# Fitting an antibody to a bacterial KTSC domain protein

How does an antibody grip a surface that mixes charges, hydroxyl groups and aromatic rings? This site on a bacterial KTSC domain-containing protein presents all three, spread over helices and loops. Any polar group the antibody covers gives up water and needs a replacement partner, while the rings and long side chains call for a matching shape.

The target sequence is: MQLLRHASLCGKSAVRSSSLRSVRYDQEQRVLEVEFTNGTVHQYFDVLPEGYRGLMAAESHGRYFHYHVRDKSYRYRETN

The starting antibody Fv is: VH: QVQLVQSGAEVKKPGASVKVSCKASGYTSTVYYMNWVRQAPRQGLEWMGMINYGNGNTRYAQKFKDRVTMTRDTSTSTVYMELSSLRSEDTAVYYCARDPEDPNEFGMAYWGQGTLVTVSS VL: DIVMTQTPLSLSVTPGQPASISCRSSESLVDDDGDNWLYWYLHKPGQPPQLLIYLVSTRASGVPDRFSGSGSGTDFTLKISRVEAEDVGVYYCMQTNKMPPTFGGGTKVEIK

Predicted complex (target, then binder):
């Protein structure tokens, strides 16, 4: 079913962090996808567009991710 | 500029429930967490849990998991903390506290004035 | 849970003199990016707690520069270069490196 392919997941954005390599955001599905420098990939669910915009606007993507995503009890899965 | 105003003091009997409200004003973001922190007489600060204001997701300290419920009402910019099966040791001042507006700042930057809940027979 | 231990339990300080408060964590507060998730709060009489410092050494908005923080890993220090009457209260360290957030037991600071 084409609706499940998440065709709106756009290209990855490189980030400045020791632990994060890149992020992607699917605004339609409200999924934040995070690639870590060790090669694992997580998808965080129910992330509002404002949350993604805050992440990308932050001076440190790693600090923002730690404080506002990792520690905030989002549902997520590992996809690799 | 963010202001958090809590509901007034409560006196309860053991076994009852209490629901404390925390109304926010002066902010522009819906992507923040409201924490609840309490302080019993002559004791330190204790984190009880948090609610993601944007999506309603919660995380509770293990000590309170079976007795606490946190909810929010986006139409009134209000979060609630309900503690059930009250005991005398739940007598405390309860605070709501939230993140800074600036994504480059961290910690519980804004605090409500506190709500005294007294549990006595 | 990470246990946060503060020393001393109380301080009595002559106005204008320095004060130093120690906080030790049972586990490292350093994350994968090298950041230490350690905070300091002040709970003044009759007021809600107030955030003073985050990430060990960064002062929160409006906090005077006489407050400074230092340390890394498991050992952290809050210093007040010249204690003023308005600094009276209980100081708490807190960590958010690992859920749940946990506070130290507090250090009471008074003027003598």
């Amino acid at each position: 079913m084409q609706l499940l392919r998440h065709a709106s997941l756009c290209g990855k954005s490189a980030v400045r962090s020791s632990s994060l390599r890149s992020v992607r955001y699917d605004q339609e599905q409200r999924v934040l996808e995070v690639e870590f420098t060790n090669g694992t990939v997580h998808q965080y669910f129910d992330v509002l567009p404002e949350g993604y915009r805050g992440l990308m606007a932050a001076e440190s993507h790693g600090r923002y991710f730690h404080y506002h995503v990792r520690d905030k009890s989002y549902r997520y899965r590992e996809t690799n | 500029q963010v202001q958090l105003v809590q509901s007034g003091a409560e006196v309860k009997k053991p076994g009852a429930s209490v629901k404390v409200s925390c109304k926010a004003s002066g902010y522009t973001s819906t992507v923040y967490y409201m924490n609840w922190v309490r302080q019993a007489p002559r004791q330190g600060l204790e984190w009880m849990g948090m609610i993601n204001y944007g999506n309603g997701n919660t995380r509770y300290a293990q000590k309170f998991k079976d007795r606490v419920t946190m909810t929010r009402d986006t139409s009134t910019s209000t979060v609630y903390m309900e503690l059930s099966s009250l005991r005398s040791e739940d007598t405390a001042v309860y605070y709501c506290a939230r993140d800074p507006e600036d994504p480059n700042e961290f910690g519980m930057a804004y605090w409500g004035q506190g709500t005294l809940v007294t549990v006595s027979s | 849970d990470i246990v946060m231990t503060q020393t001393p339990l109380s301080l009595s300080v002559t106005p204008g003199q320095p004060a130093s408060i120690s906080c030790r964590s049972s586990e490292s507060l350093v994350d994968d990016d090298g950041d230490n998730w350690l905070y300091w709060y002040l709970h003044k009489p009759g007021q809600p707690p107030q955030l003073l410092i985050y990430l060990v050494s960064t002062r929160a908005s409006g906090v005077p520069d006489r407050f400074s923080g230092s340390g890394s890993g498991t050992d952290f220090t809050l210093k007040i270069s010249r204690v003023e009457a308005e600094d009276v209260g209980v100081y708490y360290c807190m960590q958010t490196n690992k859920m749940p957030p946990t506070f130290g037991g507090g250090t009471k600071v008074e003027i003598k």

Numbering runs sequentially along each chain, with no antibody scheme, and antibody residues are marked heavy or light. Every structure and outcome here is computed, not measured in a laboratory. Each mutant makes one change to the incumbent, the best design so far, and is judged against it.

## 1. Heavy N104M

Is heavy N104M a gain, a loss or neutral for binding?

Prediction: A large loss.

Heavy Asn104, in CDR-H3, rests against target Glu59 and hydrogen-bonds to its backbone. A methionine side chain cannot supply the same bond, which may matter, but this mutant cannot be placed reliably on the target, so its contacts are unknown.

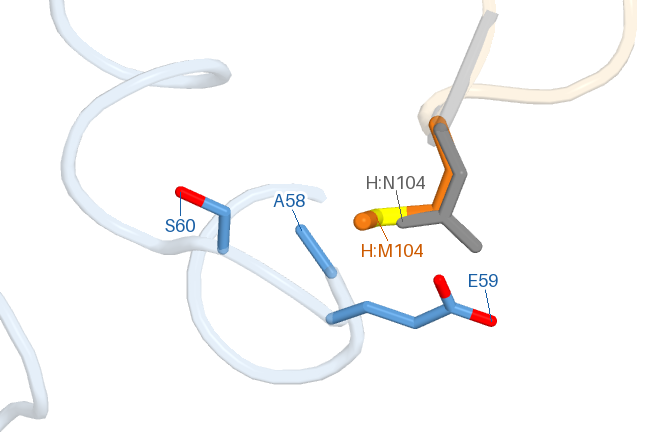
Heavy N104M is overlaid on the incumbent's pose, with the old side chain gray, the new one orange, and target Ala58, Glu59 and Ser60 blue. In every panel, a dashed line is a polar contact in that particular model; only those that persist from model to model count as bonds in the text.

## 2. Heavy N104D

How does heavy N104D change affinity for the target?

Prediction: It probably raises it, and this mutant becomes the incumbent.

Aspartate, close to asparagine in shape, keeps the backbone bond to target Glu59 and also touches target Ala58. A short polar side chain seems to suit this spot. The new negative charge lies near that of target Glu59, however, so the contacts only partly explain the gain.

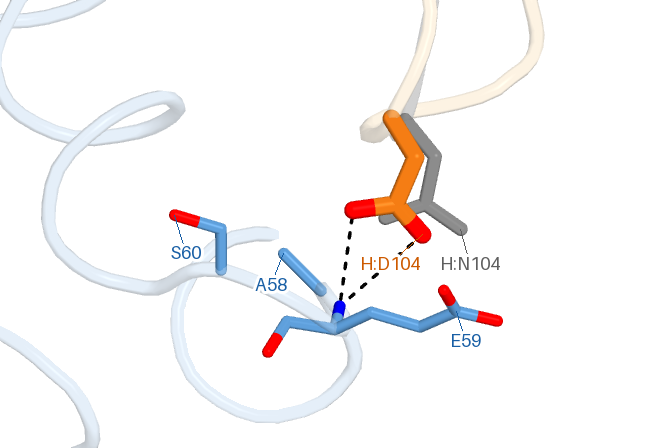
Heavy N104D is shown with target Ala58, Glu59 and Ser60.

## 3. Heavy G107W

Is heavy G107W expected to increase affinity?

Prediction: No; a large decrease is expected.

Heavy Gly107, in CDR-H3, hydrogen-bonds through its backbone to target Tyr67. Tryptophan loses that bond and only grazes the tyrosine. The loop may need glycine's small size or flexibility to bring its backbone close enough.

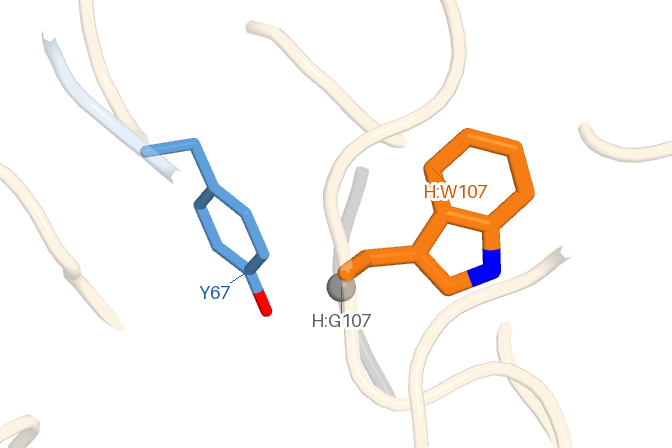
Heavy G107W is shown with target Tyr67.

## 4. Heavy N55K

For binding, would you label heavy N55K a gain, a loss or neutral?

Prediction: A large loss.

Heavy Asn55, in CDR-H2, hydrogen-bonds to the backbone of target Asp46. Lysine forms a salt bridge with that residue instead, while heavy Tyr33 loses its hold on target His68 and heavy Val31 leaves target Gly51. Accommodating the longer side chain apparently costs more than the charge pair returns.

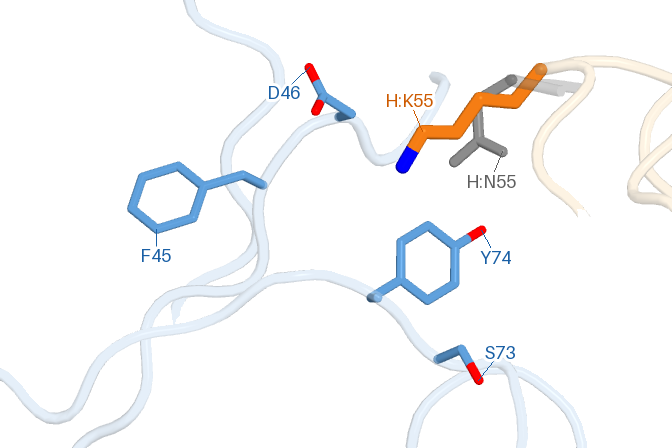
Heavy N55K is shown with target Phe45, Asp46, Ser73 and Tyr74.

## 5. Light Y39F

What does light Y39F do to affinity?

Prediction: It probably lowers it.

Light Tyr39, in CDR-L1, only brushes target Tyr67, as does phenylalanine, which lacks the hydroxyl. Elsewhere, heavy Asp99 gains contact with target His68 and heavy Val31 loses target Gly51. These shifts do not clearly explain the loss.

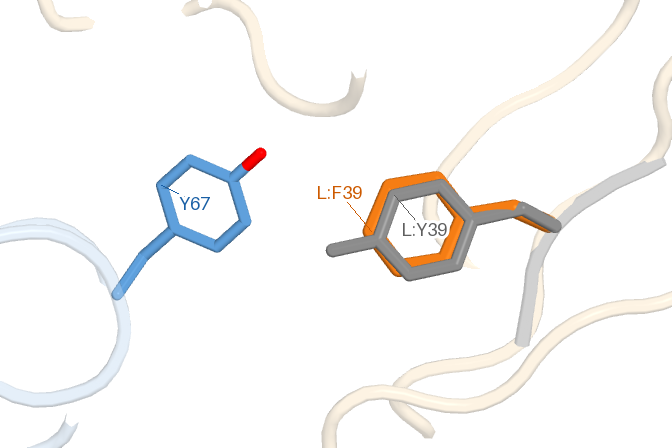
Light Y39F is shown with target Tyr67.

## 6. Heavy M50W

Should heavy M50W increase affinity for the target?

Prediction: Yes, an increase is expected. The change joins heavy N104D in the new incumbent.

Both methionine and tryptophan at this CDR-H2 position lie against target Lys72, but the broad ring may offer the lysine a better surface. Heavy Tyr33 also shifts from target Lys72 to hydrogen-bond with Ser73, and light Asp32 gains a salt bridge to target Arg70. In exchange, heavy Asn57 loses packing against target Ser73, and light Thr96 its backbone bond to target His66. The benefit may come from this wider rearrangement.

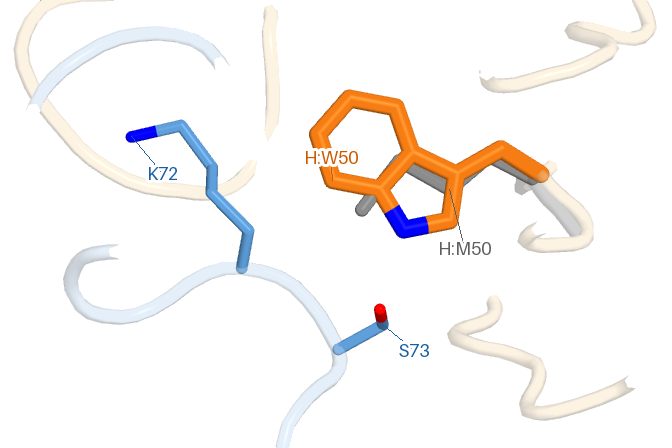
Heavy M50W is shown with target Lys72 and Ser73.

## 7. Light D33R

Does light D33R count as a gain, a loss or neutral for binding?

Prediction: A loss.

Light Asp33, in CDR-L1, hydrogen-bonds to target Ser17, Ser18 and Ser19, including the backbone of the last two. Arginine still touches this loop but bonds to target Ser60 instead, bringing its positive charge near target Arg63. The serine loop seems to prefer a compact hydrogen-bond acceptor, and repulsion may add to the cost.

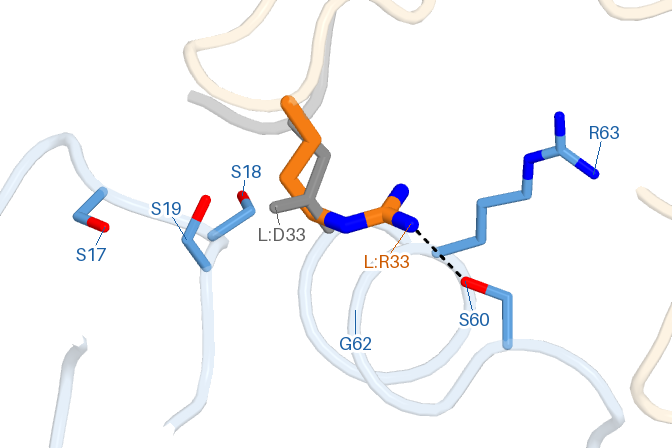
Light D33R is shown with target Ser17, Ser18, Ser19, Ser60, Gly62 and Arg63.

## 8. Light M99Y

How does light M99Y change affinity?

Prediction: It probably lowers it sharply.

Light Met99, in CDR-L3, nestles against target Lys72. Tyrosine gives up that contact and merely skims target Asp71 and Ser73, while heavy Tyr33 loses its bond to target Ser73. A rigid ring may be unable to settle where flexible methionine does.

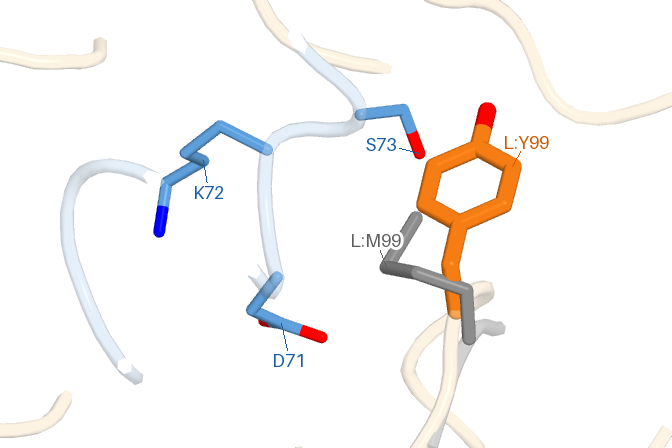
Light M99Y is shown with target Asp71, Lys72 and Ser73.

## 9. Light D32I

Is light D32I expected to strengthen binding?

Prediction: No; little or no change is expected, and the incumbent stays.

Isoleucine removes the salt bridge from light Asp32, in CDR-L1, to target Arg70 and leans on target Ser19 instead. Either the bridge contributes little or the new contact makes up for it.

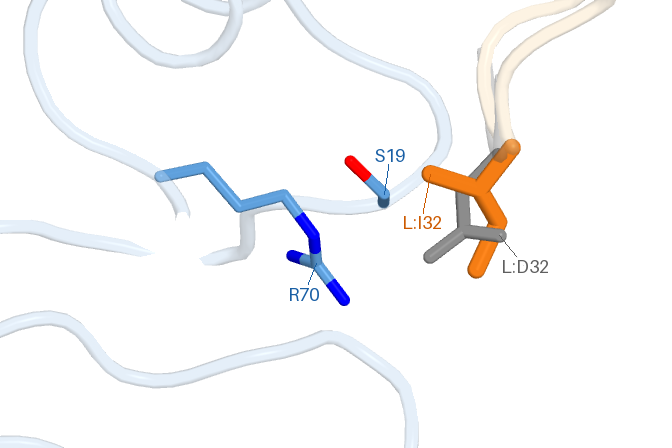
Light D32I is shown with target Ser19 and Arg70.

## 10. Light D35Q

Is light D35Q a gain, a loss or neutral for binding?

Prediction: A large loss.

Light Asp35, also in CDR-L1, forms a salt bridge with target Arg63. Glutamine stays in contact but has no charge to offer, and heavy Tyr33 moves from target His68 and Ser73 to Lys72 and Tyr74. Pairing this arginine's charge appears to matter much more than simply touching it.

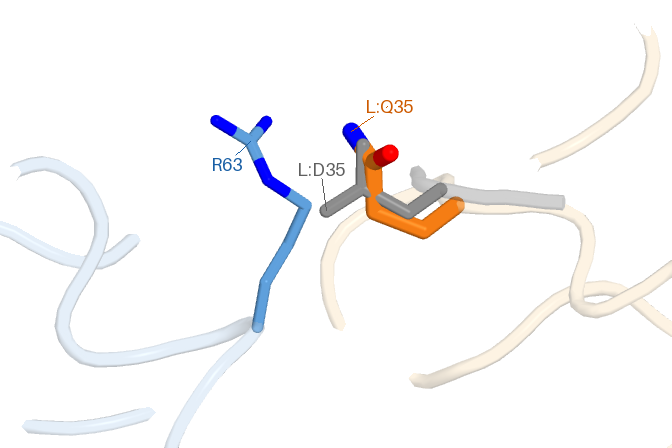
Light D35Q is shown with target Arg63.

## 11. Heavy N57L

How does heavy N57L affect affinity?

Prediction: It probably lowers it.

Heavy Asn57, in CDR-H2, hydrogen-bonds to the backbone of target Ser73. Leucine can only rest against that serine, and heavy Tyr33 and Asn52 lose their bonds to it too. The change seems to unsettle a small polar network.

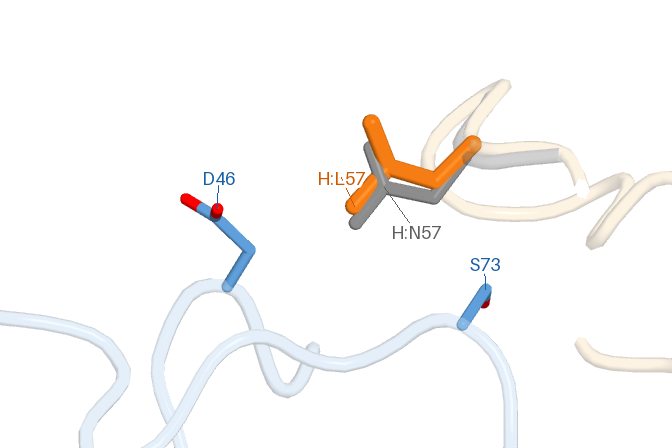
Heavy N57L is shown with target Asp46 and Ser73.

## 12. Heavy V31Y

Is heavy V31Y expected to increase affinity?

Prediction: No; a decrease is expected.

Heavy Val31, in CDR-H1, sits against target Glu50 and Gly51. Tyrosine keeps both contacts and adds target Leu48, but nearby heavy Tyr33 trades target His68 and Ser73 for Lys72 and Tyr74. The extra bulk may gain its contact at the expense of a neighbor's fit.

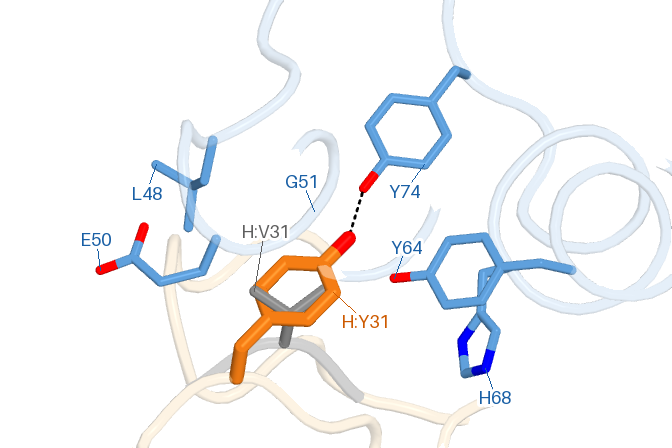
Heavy V31Y is shown with target Leu48, Glu50, Gly51, Tyr64, His68 and Tyr74.

## 13. Light D32Y

Which label fits the binding effect of light D32Y: gain, loss or neutral?

Prediction: Neutral, so the change is not kept.

Tyrosine replaces the salt bridge to target Arg70 with packing against that arginine and target Ser19. Since aspartate, isoleucine and tyrosine fare about equally, this position appears tolerant.

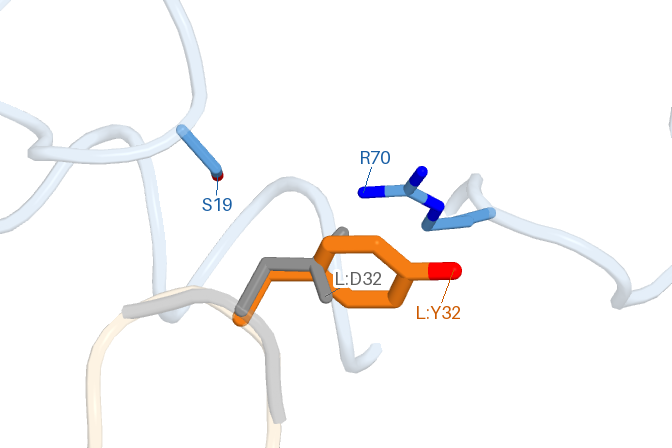
Light D32Y is shown with target Ser19 and Arg70.

## 14. Heavy F106K

What does heavy F106K do to affinity?

Prediction: It probably lowers it greatly.

Heavy Phe106, in CDR-H3, presses against target Arg63 and Tyr67, about one helical turn apart. Lysine finds no lasting contact with the target. Losing the ring's fit is a likely cause, perhaps compounded by placing a positive charge near the arginine.

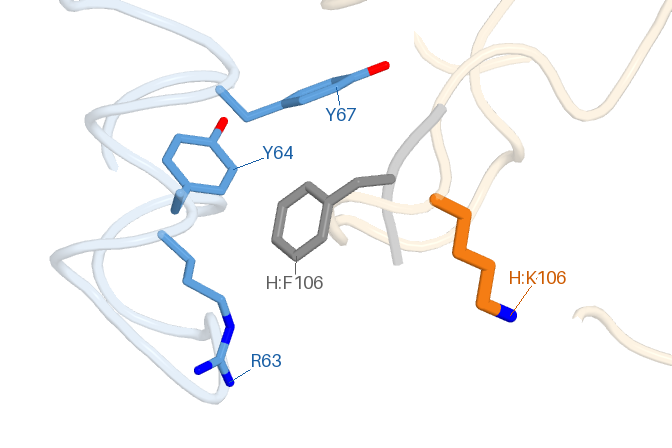
Heavy F106K is shown with target Arg63, Tyr64 and Tyr67.

## 15. Heavy F106W

Should heavy F106W increase affinity?

Prediction: No; a large decrease is expected.

Tryptophan retains phenylalanine's contacts with target Arg63 and Tyr67 and adds Tyr64. However, heavy Tyr33 and Asn52 lose their hydrogen bonds to target Ser73. Being aromatic is apparently not enough, and the larger ring may alter how the antibody seats.

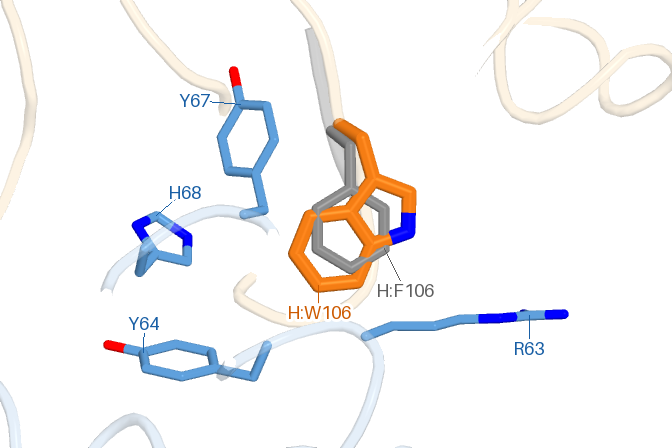
Heavy F106W is shown with target Arg63, Tyr64, Tyr67 and His68.

## 16. Light N97L

For binding, is light N97L a gain, a loss or neutral?

Prediction: Neutral, and the incumbent stands.

Light Asn97, in CDR-L3, scarcely reaches target His66, and leucine makes only glancing contact with target Lys72. Neither side chain seems to contribute much. Light Asp31 loses its hydrogen bond to target His66 with no evident net cost.

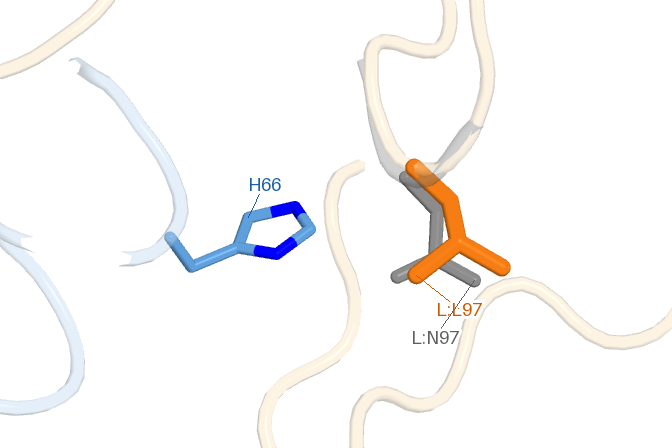
Light N97L is shown with target His66.

## 17. Heavy F106E

How does heavy F106E change affinity for the target?

Prediction: It probably lowers it steeply.

Glutamate keeps contact with target Tyr67 but loses target Arg63, forming no salt bridge despite the opposite charge. With positive, negative and larger aromatic replacements all faring badly, phenylalanine's particular size and flat, nonpolar shape seem to be what matters.

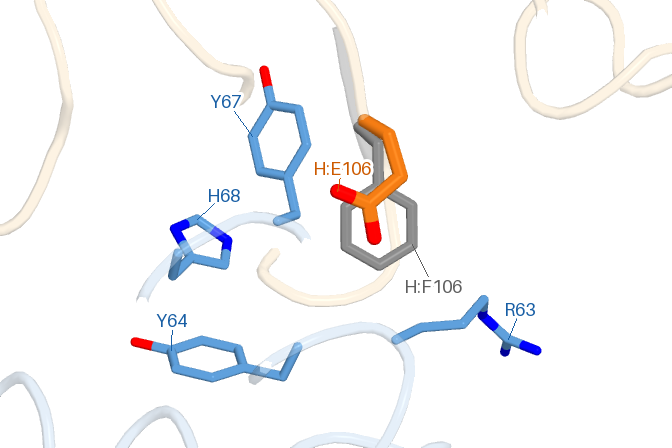
Heavy F106E is shown with target Arg63, Tyr64, Tyr67 and His68.

## The final design

The best design carries heavy N104D and heavy M50W. It is predicted to bind far better than the starting antibody, and its interface is modelled with confidence.

Its sequence is: VH: QVQLVQSGAEVKKPGASVKVSCKASGYTSTVYYMNWVRQAPRQGLEWMGWINYGNGNTRYAQKFKDRVTMTRDTSTSTVYMELSSLRSEDTAVYYCARDPEDPDEFGMAYWGQGTLVTVSS VL: DIVMTQTPLSLSVTPGQPASISCRSSESLVDDDGDNWLYWYLHKPGQPPQLLIYLVSTRASGVPDRFSGSGSGTDFTLKISRVEAEDVGVYYCMQTNKMPPTFGGGTKVEIK

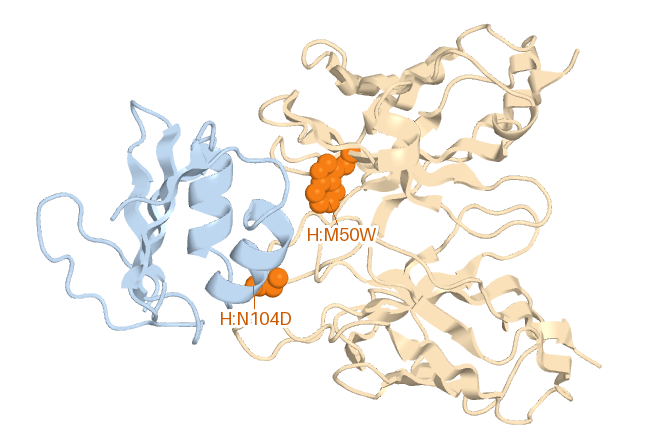
The whole final complex shows the target in pale blue and the antibody in pale orange, with heavy Trp50 and Asp104 as orange spheres.

## What this target wants from a binder

Along the target helix bearing Arg63 and Tyr67, the predictions favor a close fit: heavy Phe106 against both residues, heavy Gly107 offering its backbone to the tyrosine, and negatively charged light Asp35 paired with the arginine. Light Tyr39 is preferred to phenylalanine, for unclear reasons. Around target Lys72, they favor the broad ring of heavy Trp50 and the flexible chain of light Met99.

At the target's loops, the predictions favor short polar side chains that bond to backbone. Heavy Asp104 meets target Glu59, heavy Asn55 meets target Asp46, heavy Asn57 meets target Ser73, and light Asp33 engages target Ser17 to Ser19. Light positions 32 and 97 tolerate the replacements tried, without improving.

The predictions argue against swapping those short polar residues for longer or greasier ones, and against adding bulk at heavy positions 31, 106 and 107. An extra contact or salt bridge can accompany weaker predicted binding, so each change is best judged together with what happens to its neighbors.